# Side-chain preferences of a minibinder against a Parvibaculum PAS domain-containing protein

The starting design is a 64-residue minibinder whose β-strands lie against a PAS domain-containing protein from Parvibaculum sp.

Target sequence: MEPTDELIVEAKATKAQLVDLSELSDPVTQYMLRYWMDKKGDRRMPSPDDMNFADFARHSSRITLIGVEHDPQRFTVRLAGEEVIASLGFNPRGRDVLSFNEKLPGLGTLLQGFYAWLLSERRPAAVKGTQDMLDKSYKSYEAVYLPLSNDGERVDRFMDVTVTYLKTLNHRRQSAALRPIGPSVEN

Starting design: MKYHVKLYEVEDDPKRIEVEVLDDQGAMFKYDKETGTHTVYVVTPEGTVRITVSKDGIKVEELS

Predicted structure:
Amino acid sequence: MEPTDELIVEAKATKAQLVDLSELSDPVTQYMLRYWMDKKGDRRMPSPDDMNFADFARHSSRITLIGVEHDPQRFTVRLAGEEVIASLGFNPRGRDVLSFNEKLPGLGTLLQGFYAWLLSERRPAAVKGTQDMLDKSYKSYEAVYLPLSNDGERVDRFMDVTVTYLKTLNHRRQSAALRPIGPSVEN
Amino acid sequence: MKYHVKLYEVEDDPKRIEVEVLDDQGAMFKYDKETGTHTVYVVTPEGTVRITVSKDGIKVEELS
């Protein structure tokens, strides 16, 4: 069950919680969601061409653009802003998301499943979460995932907007007591 | 699909749930504050398991 000590630490650092869109609290994620809504109009999703870079360039450091391939299903990083790269600790450009497991065990598997789920939803999703850093600090983050489609049915891209809040100097995450809920769930 | 998931409530924080999953797997969480229900999606290479934790107990659905 548990991998080696090094791998366990990196795998256990990756957690995400889906939240309602109304729980987005950062002006950047709120702006980008509103922008996405305006661009889609009456359609289910805007097209990639509807997204005008000049309208959100000031936020581009927080944006990751995911390319979607079908049959077989793959999710690749087309673009990643400087703050995204800094947050991840490596440049993800050109990688398929499953390959993130090489850097942060478990993350690639999580992202693969998450994007597959988003693909079936064809609507925005919001996440709040934390990520442990290798130096025993941590960050908290808020993200919104915005699907884009050329034909209004199939997702071609995801535009991810992530804002991070790094915990630094004199801040320590405190452990909380954990109580098991029922027996293990297994197959 | 293969999974082994341990679930934990967090003392004095009903909005949080903690999980342990196998080393090649991840988890996503949702909390519905109106019902007090946690939904945990355990993502495996073979598919996804949805685990719902509420006052009524634990429900497990394989979504693969």

The binder's first strand pairs with the target's C-terminal stretch, from Ala177 to Asn187, through backbone hydrogen bonds. Alongside it, binder Leu7, Ile17, Val53 and Ile58 surround target Ile181, while binder Ile51 and Val60 meet target Val185. Binder Phe29 lies along target Lys15 to Gln17, and binder Met28 and Val43 reach a target helix at Leu110.

All structures here are computed, and each effect on binding is a judgment drawn from a model's assessment of the interface, without experimental measurement. Each variant is made from, and compared with, the current lead, initially the starting design.

## 1. L7P and V43F

Binder Leu7 shares a backbone hydrogen bond with target Ile181, and binder Val43 touches target Leu110. The variant is strongly disfavored by the calculation and cannot be placed reliably. Proline lacks an amide hydrogen and probably interrupts strand pairing, although the phenylalanine may also contribute.

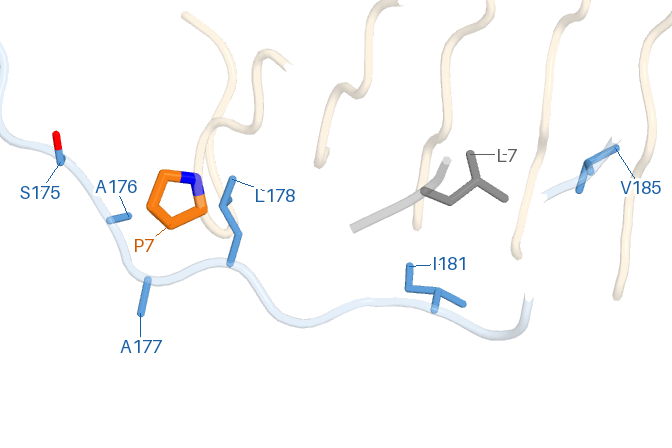
L7P overlaid on the earlier pose near target Leu178, Ile181 and Val185, with the old side chain gray, the new one orange and target residues blue. These views use one predicted model apiece and draw its polar contacts as dashes; the discussion ignores those that don't recur across predictions.

## 2. E9N and D24M

Binder Glu9 pairs with target Arg179 and contacts Ile181, whereas binder Asp24 has no steady partner. By the model, binding becomes far less likely, and no dependable arrangement emerges. Asparagine may be too short, or too poor a strand former, while methionine could unsettle the loop.

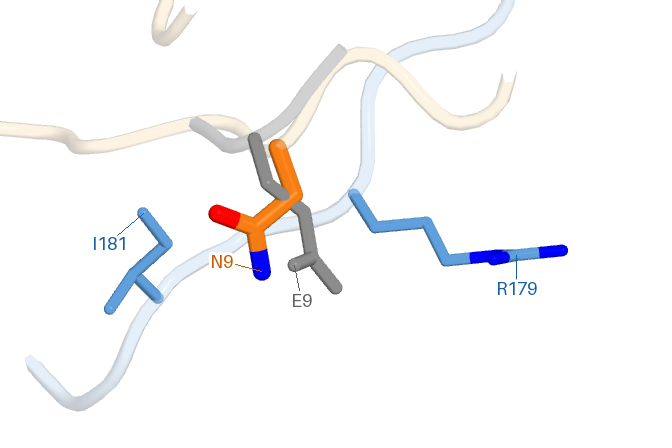
E9N overlaid on the earlier pose, beside target Arg179 and Ile181.

## 3. L22Y and V43I

Binder Leu22 occupies a loop without lasting target contact, and Val43 rests against target Leu110. The calculation disfavors the pair. With the binder's placement uncertain, contacts cannot explain the loss.

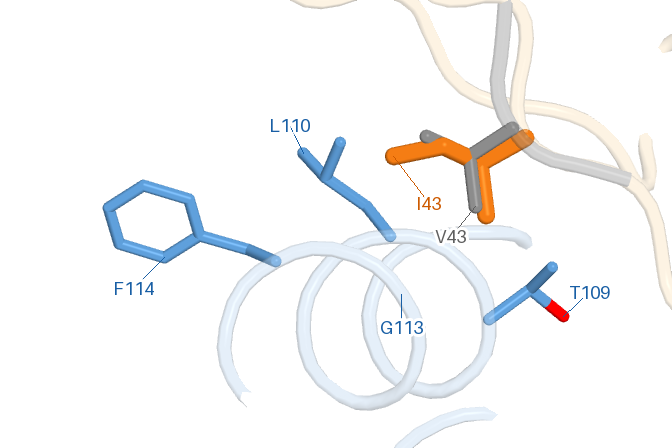
V43I beside target Thr109, Leu110, Gly113 and Phe114.

## 4. V43Y and P45L

Binder Val43 reaches only Leu110 of the target helix, and the nearby loop residue Pro45 makes no steady contact. This variant is strongly favored by the calculation and becomes the current lead.

Tyr43 spans target Thr109, Leu110, Gly113 and Phe114, and Leu45 also meets Thr109. Binder Met28 exchanges target Leu110 for Gln17, Leu18 and Val127. Because Gly113 has no side chain, it plausibly leaves room for a ring to lie against the helix, though neither substitution is tested alone.

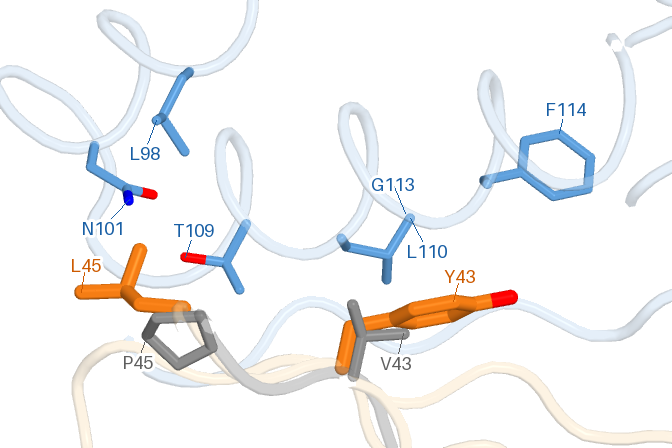
V43Y and P45L with target Leu98, Asn101, Thr109, Leu110, Gly113 and Phe114.

## 5. Y3V and V5A

In the binder's first strand, Tyr3 covers target Val185 to Asn187, and Val5 pairs with Val185. The model finds this variant less likely to bind. Both backbone bonds survive, but the ring's contacts disappear, suggesting that side-chain coverage matters in addition to pairing.

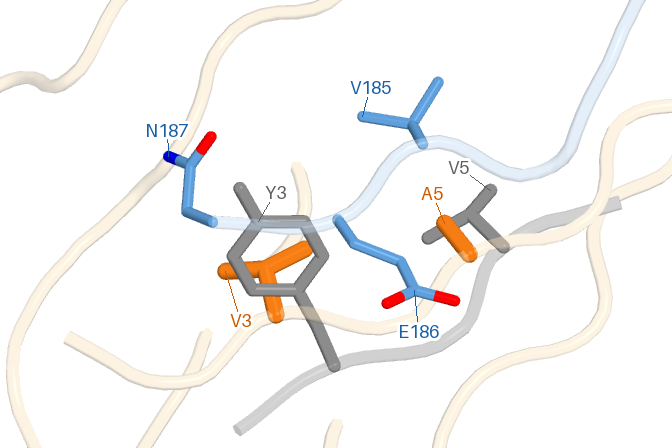
Y3V and V5A along target Val185, Glu186 and Asn187.

## 6. Y8M and I58A

Binder Tyr8 lies over target Leu178, Arg179 and Pro180, while binder Ile58 touches Ile181. The substitutions are disfavored by the calculation. Met8 keeps the same partners, but Ala58 falls short of the target. A thinner hydrophobic cluster is one likely cost, and loss of the ring may be another.

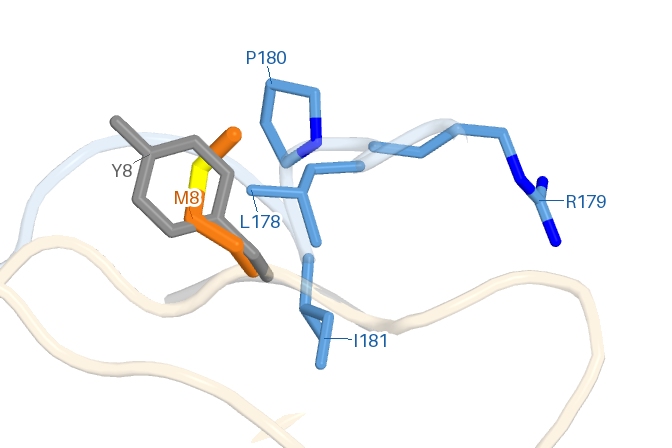
Y8M against target Leu178 to Ile181.

## 7. V5M and K30M

Binder Val5 bonds to the backbone of target Val185, and binder Lys30 only grazes Gln17 and Leu18. Binding is much less likely by the model, which finds no convincing placement. Losing a strand-favoring valine may matter, but the two effects cannot be separated.

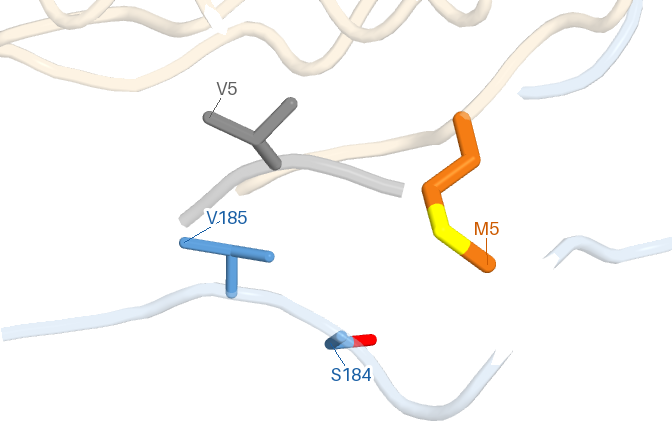
V5M overlaid on the earlier pose, near target Ser184 and Val185.

## 8. Y8V and T44L

Binder Tyr8 covers target Leu178 to Pro180, while binder Thr44 makes marginal contact with Thr109. The calculation heavily disfavors this variant and leaves its position unresolved. Valine may be too small to replace the ring, although Leu44 could share responsibility.

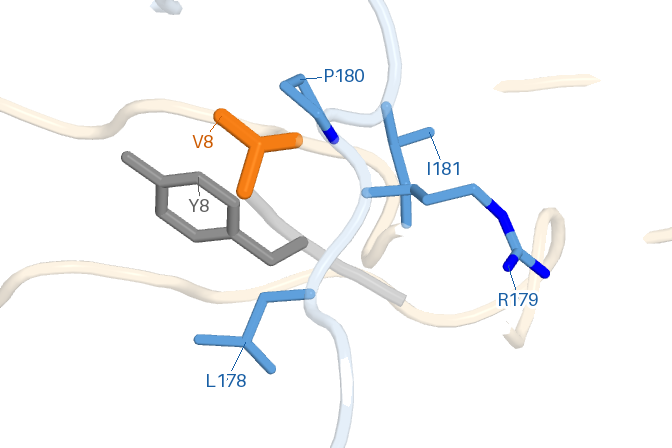
Y8V overlaid on the earlier pose, beside target Leu178 to Ile181.

## 9. K15S and D23E

Both positions lie in binder loops, with Lys15 brushing target Gln17 and Asp23 brushing target Pro105 and Gly106. The variant is favored by the calculation and is carried forward as the current lead. Ser15 remains peripheral and Glu23 has no steady partner, so the contacts do not explain the gain.

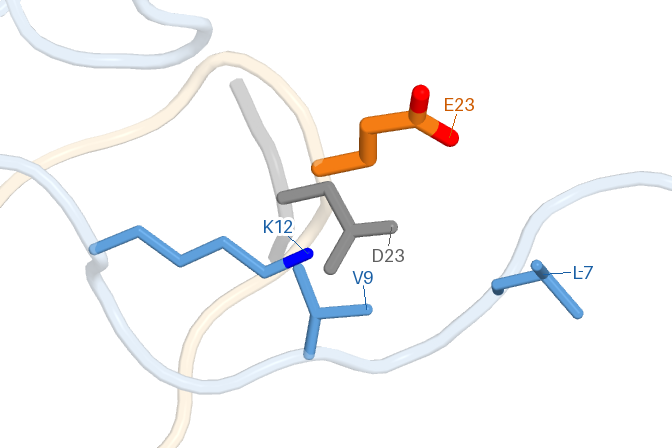
D23E near target Leu7, Val9 and Lys12.

## 10. Y43V and V60L

Binder Tyr43 stretches across the target helix, and binder Val60 meets target Val185. By the model, the variant is less likely to bind. Val43 loses Gly113 and Phe114, which supports a role for the ring. Leu60 retains Val185, but binder Tyr3 loses contacts nearby, so either site may contribute.

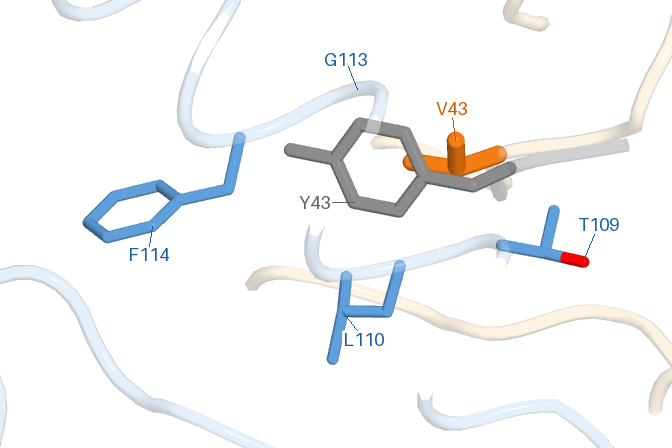
Y43V facing target Thr109, Leu110, Gly113 and Phe114.

## 11. K6N and F29T

Binder Lys6 scarcely reaches target Ser184. Binder Phe29 touches target Gln17 and pairs with the backbone of Ala16 and Leu18. The model rates this variant more likely to bind, making it the current lead.

Asn6 hydrogen-bonds to Ser184, while Thr29 preserves the pairing and adds a side-chain bond to the Ala16 backbone. Short polar groups appear to suit these sites, though their separate contributions are unknown.

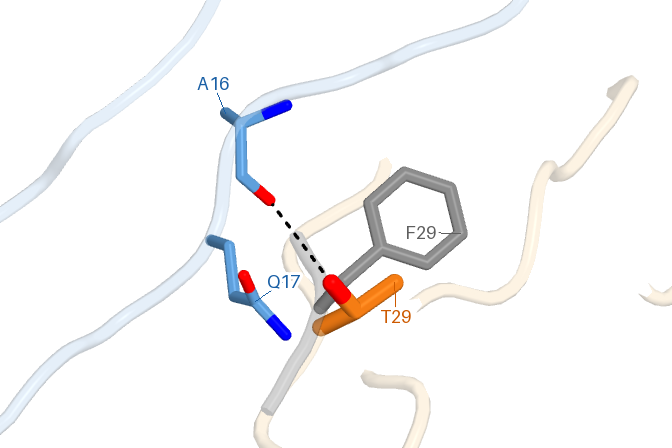
F29T beside target Ala16 and Gln17.

## 12. V10L and E11A

Binder Val10 contacts target Leu178, and binder Glu11 both touches and pairs with Ala177. The calculation is essentially indifferent, and the current lead stays. Leu10 additionally reaches target Ala176, and Ala11 keeps the backbone bond, suggesting some freedom in side-chain choice here.

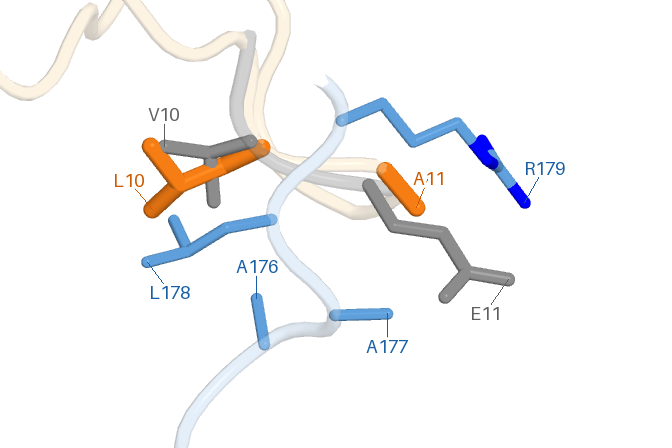
V10L and E11A along target Ala176 to Arg179.

## 13. G26Q and I58F

Binder Gly26 lightly contacts target Gly106, Leu110 and Met133, while binder Ile58 sits against Ile181. The pair is strongly disfavored by the calculation.

Gln26 gains hydrogen bonds to target Thr14 and Pro105, but Phe58 leaves Ile181 for Gly182, Pro183 and Val185, and binder His4 loses target Ser184. The bulky ring may distort the C-terminal interface by more than the new bonds can repay.

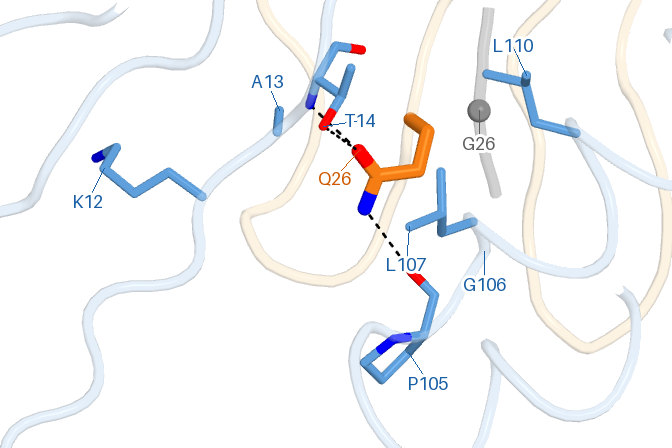
G26Q among target Thr14, Pro105, Gly106, Leu107 and Leu110.

## 14. Y8F and E23L

Binder Tyr8 rests on target Leu178 to Pro180, and Glu23 in the current lead skims target Pro105 and Gly106. Modelled binding is about equally likely, so neither substitution is kept. Phe8 retains the ring's contacts, implying that the hydroxyl is dispensable. Leu23 touches Pro105 and forms a backbone bond with target Glu10, without net benefit to the variant.

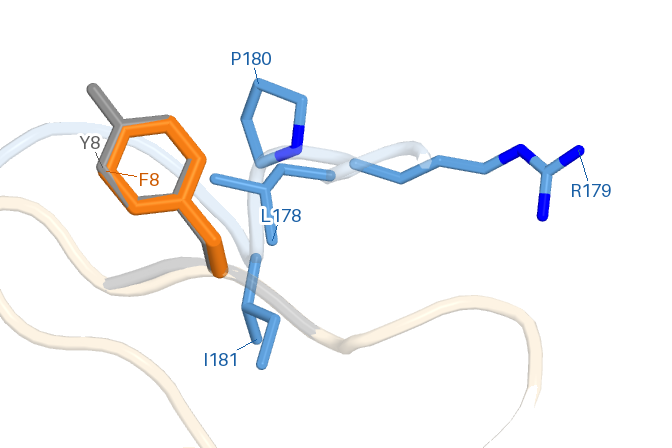
Y8F over target Leu178 to Ile181.

## 15. H4M and D24K

Binder His4 hydrogen-bonds to target Ser184 and Glu186, and the backbone of binder Asp24 bonds to Thr109. This variant is far less likely to bind, by the model. Met4 touches Glu186 but loses both hydrogen bonds, a plausible cause. Lys24 keeps its backbone bond, although the charge reversal may also cost something.

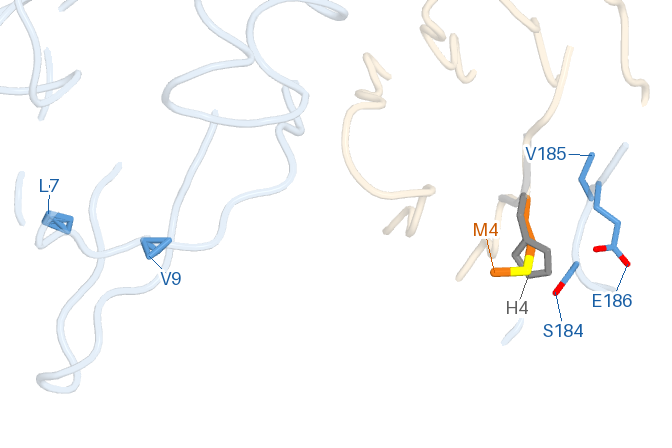
H4M near target Ser184, Val185 and Glu186.

## 16. L22G and T29I

Binder Leu22 has no persistent partner, whereas Thr29 bonds to the target backbone at Ala16 and Leu18. The calculation sharply disfavors the variant and yields no trustworthy complex. Isoleucine lacks threonine's hydroxyl, and glycine may loosen the loop, so either could be responsible.

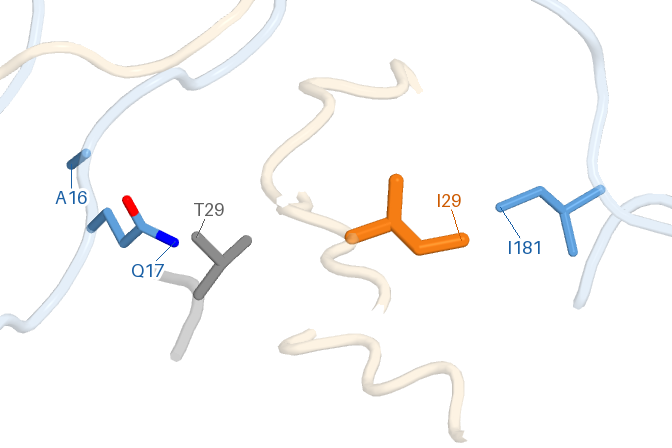
T29I overlaid on the earlier pose, near target Ala16, Gln17 and Ile181.

## 17. H4Y and Q25N

Binder His4 bridges target Ser184 and Glu186, while binder Gln25 grazes Gly106, Thr109 and Met133. The model judges binding less likely. Asn25 stays peripheral, and Tyr4 reaches target Ile8 and bonds to Ser184 but no longer to Glu186. Histidine's compact ring may be better shaped to serve both polar partners.

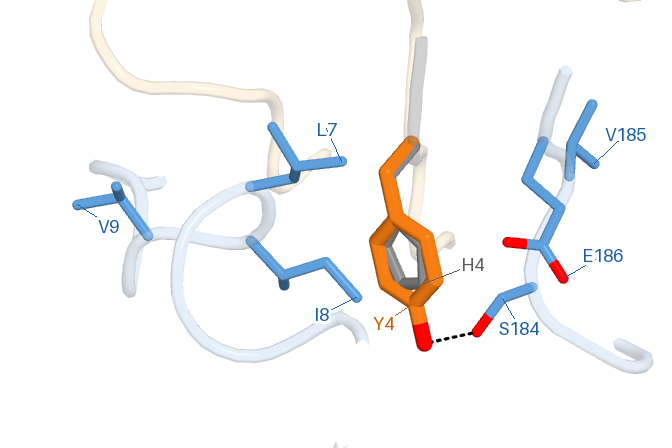
H4Y with target Ile8, Ser184 and Glu186.

## 18. E9Q and R16I

Binder Glu9 lies against target Arg179 and Ile181, and binder Arg16 just reaches target Lys15. The calculation shows no clear preference, and the current lead is retained. Gln9 preserves the contacts and Ile16 remains marginal. Considered with the Asn9 variant, this suggests that length matters more than charge at position 9.

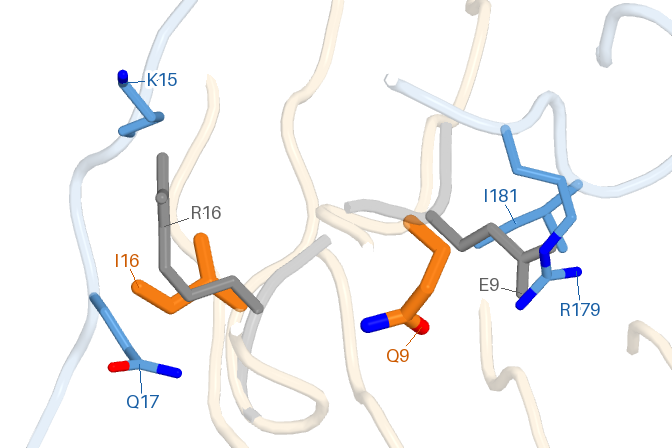
E9Q and R16I with target Lys15, Gln17, Arg179 and Ile181.

## The preferred design and its interface

Variant 11 is the best overall, and the calculation strongly favors it over the starting design. It carries K6N, K15S, D23E, F29T, V43Y and P45L.

Final design: MKYHVNLYEVEDDPSRIEVEVLEDQGAMTKYDKETGTHTVYVYTLEGTVRITVSKDGIKVEELS

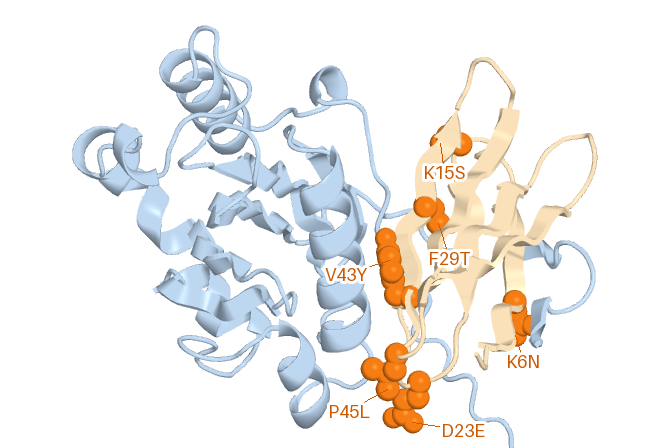
The final complex, with the target pale blue, the binder pale orange and side chains that differ from the start as orange spheres.

Because substitutions come in pairs, preferences at individual positions remain inferences. The predictions favor an unbroken first strand paired with target Ala177 to Asn187. On that binder strand, they favor aromatic rings at positions 3 and 8, Val5 and Leu7 between them, glutamate or glutamine at 9, and His4 and Asn6 as hydrogen-bonding partners. Beside it, the aliphatic binder residues Ile17, Ile51, Ile58 and Val60 enclose target Ile181 and Val185.

At the target helix, the predictions favor binder Tyr43 together with Leu45. Along target Ala16 to Leu18, they favor a small hydroxyl-bearing residue at binder position 29, next to the hydrophobic Met28. They weigh against proline in the pairing strand, loss of the rings at 3, 8 or 43, replacement of His4, and a much smaller or bulkier residue at 58, even when new contacts form elsewhere.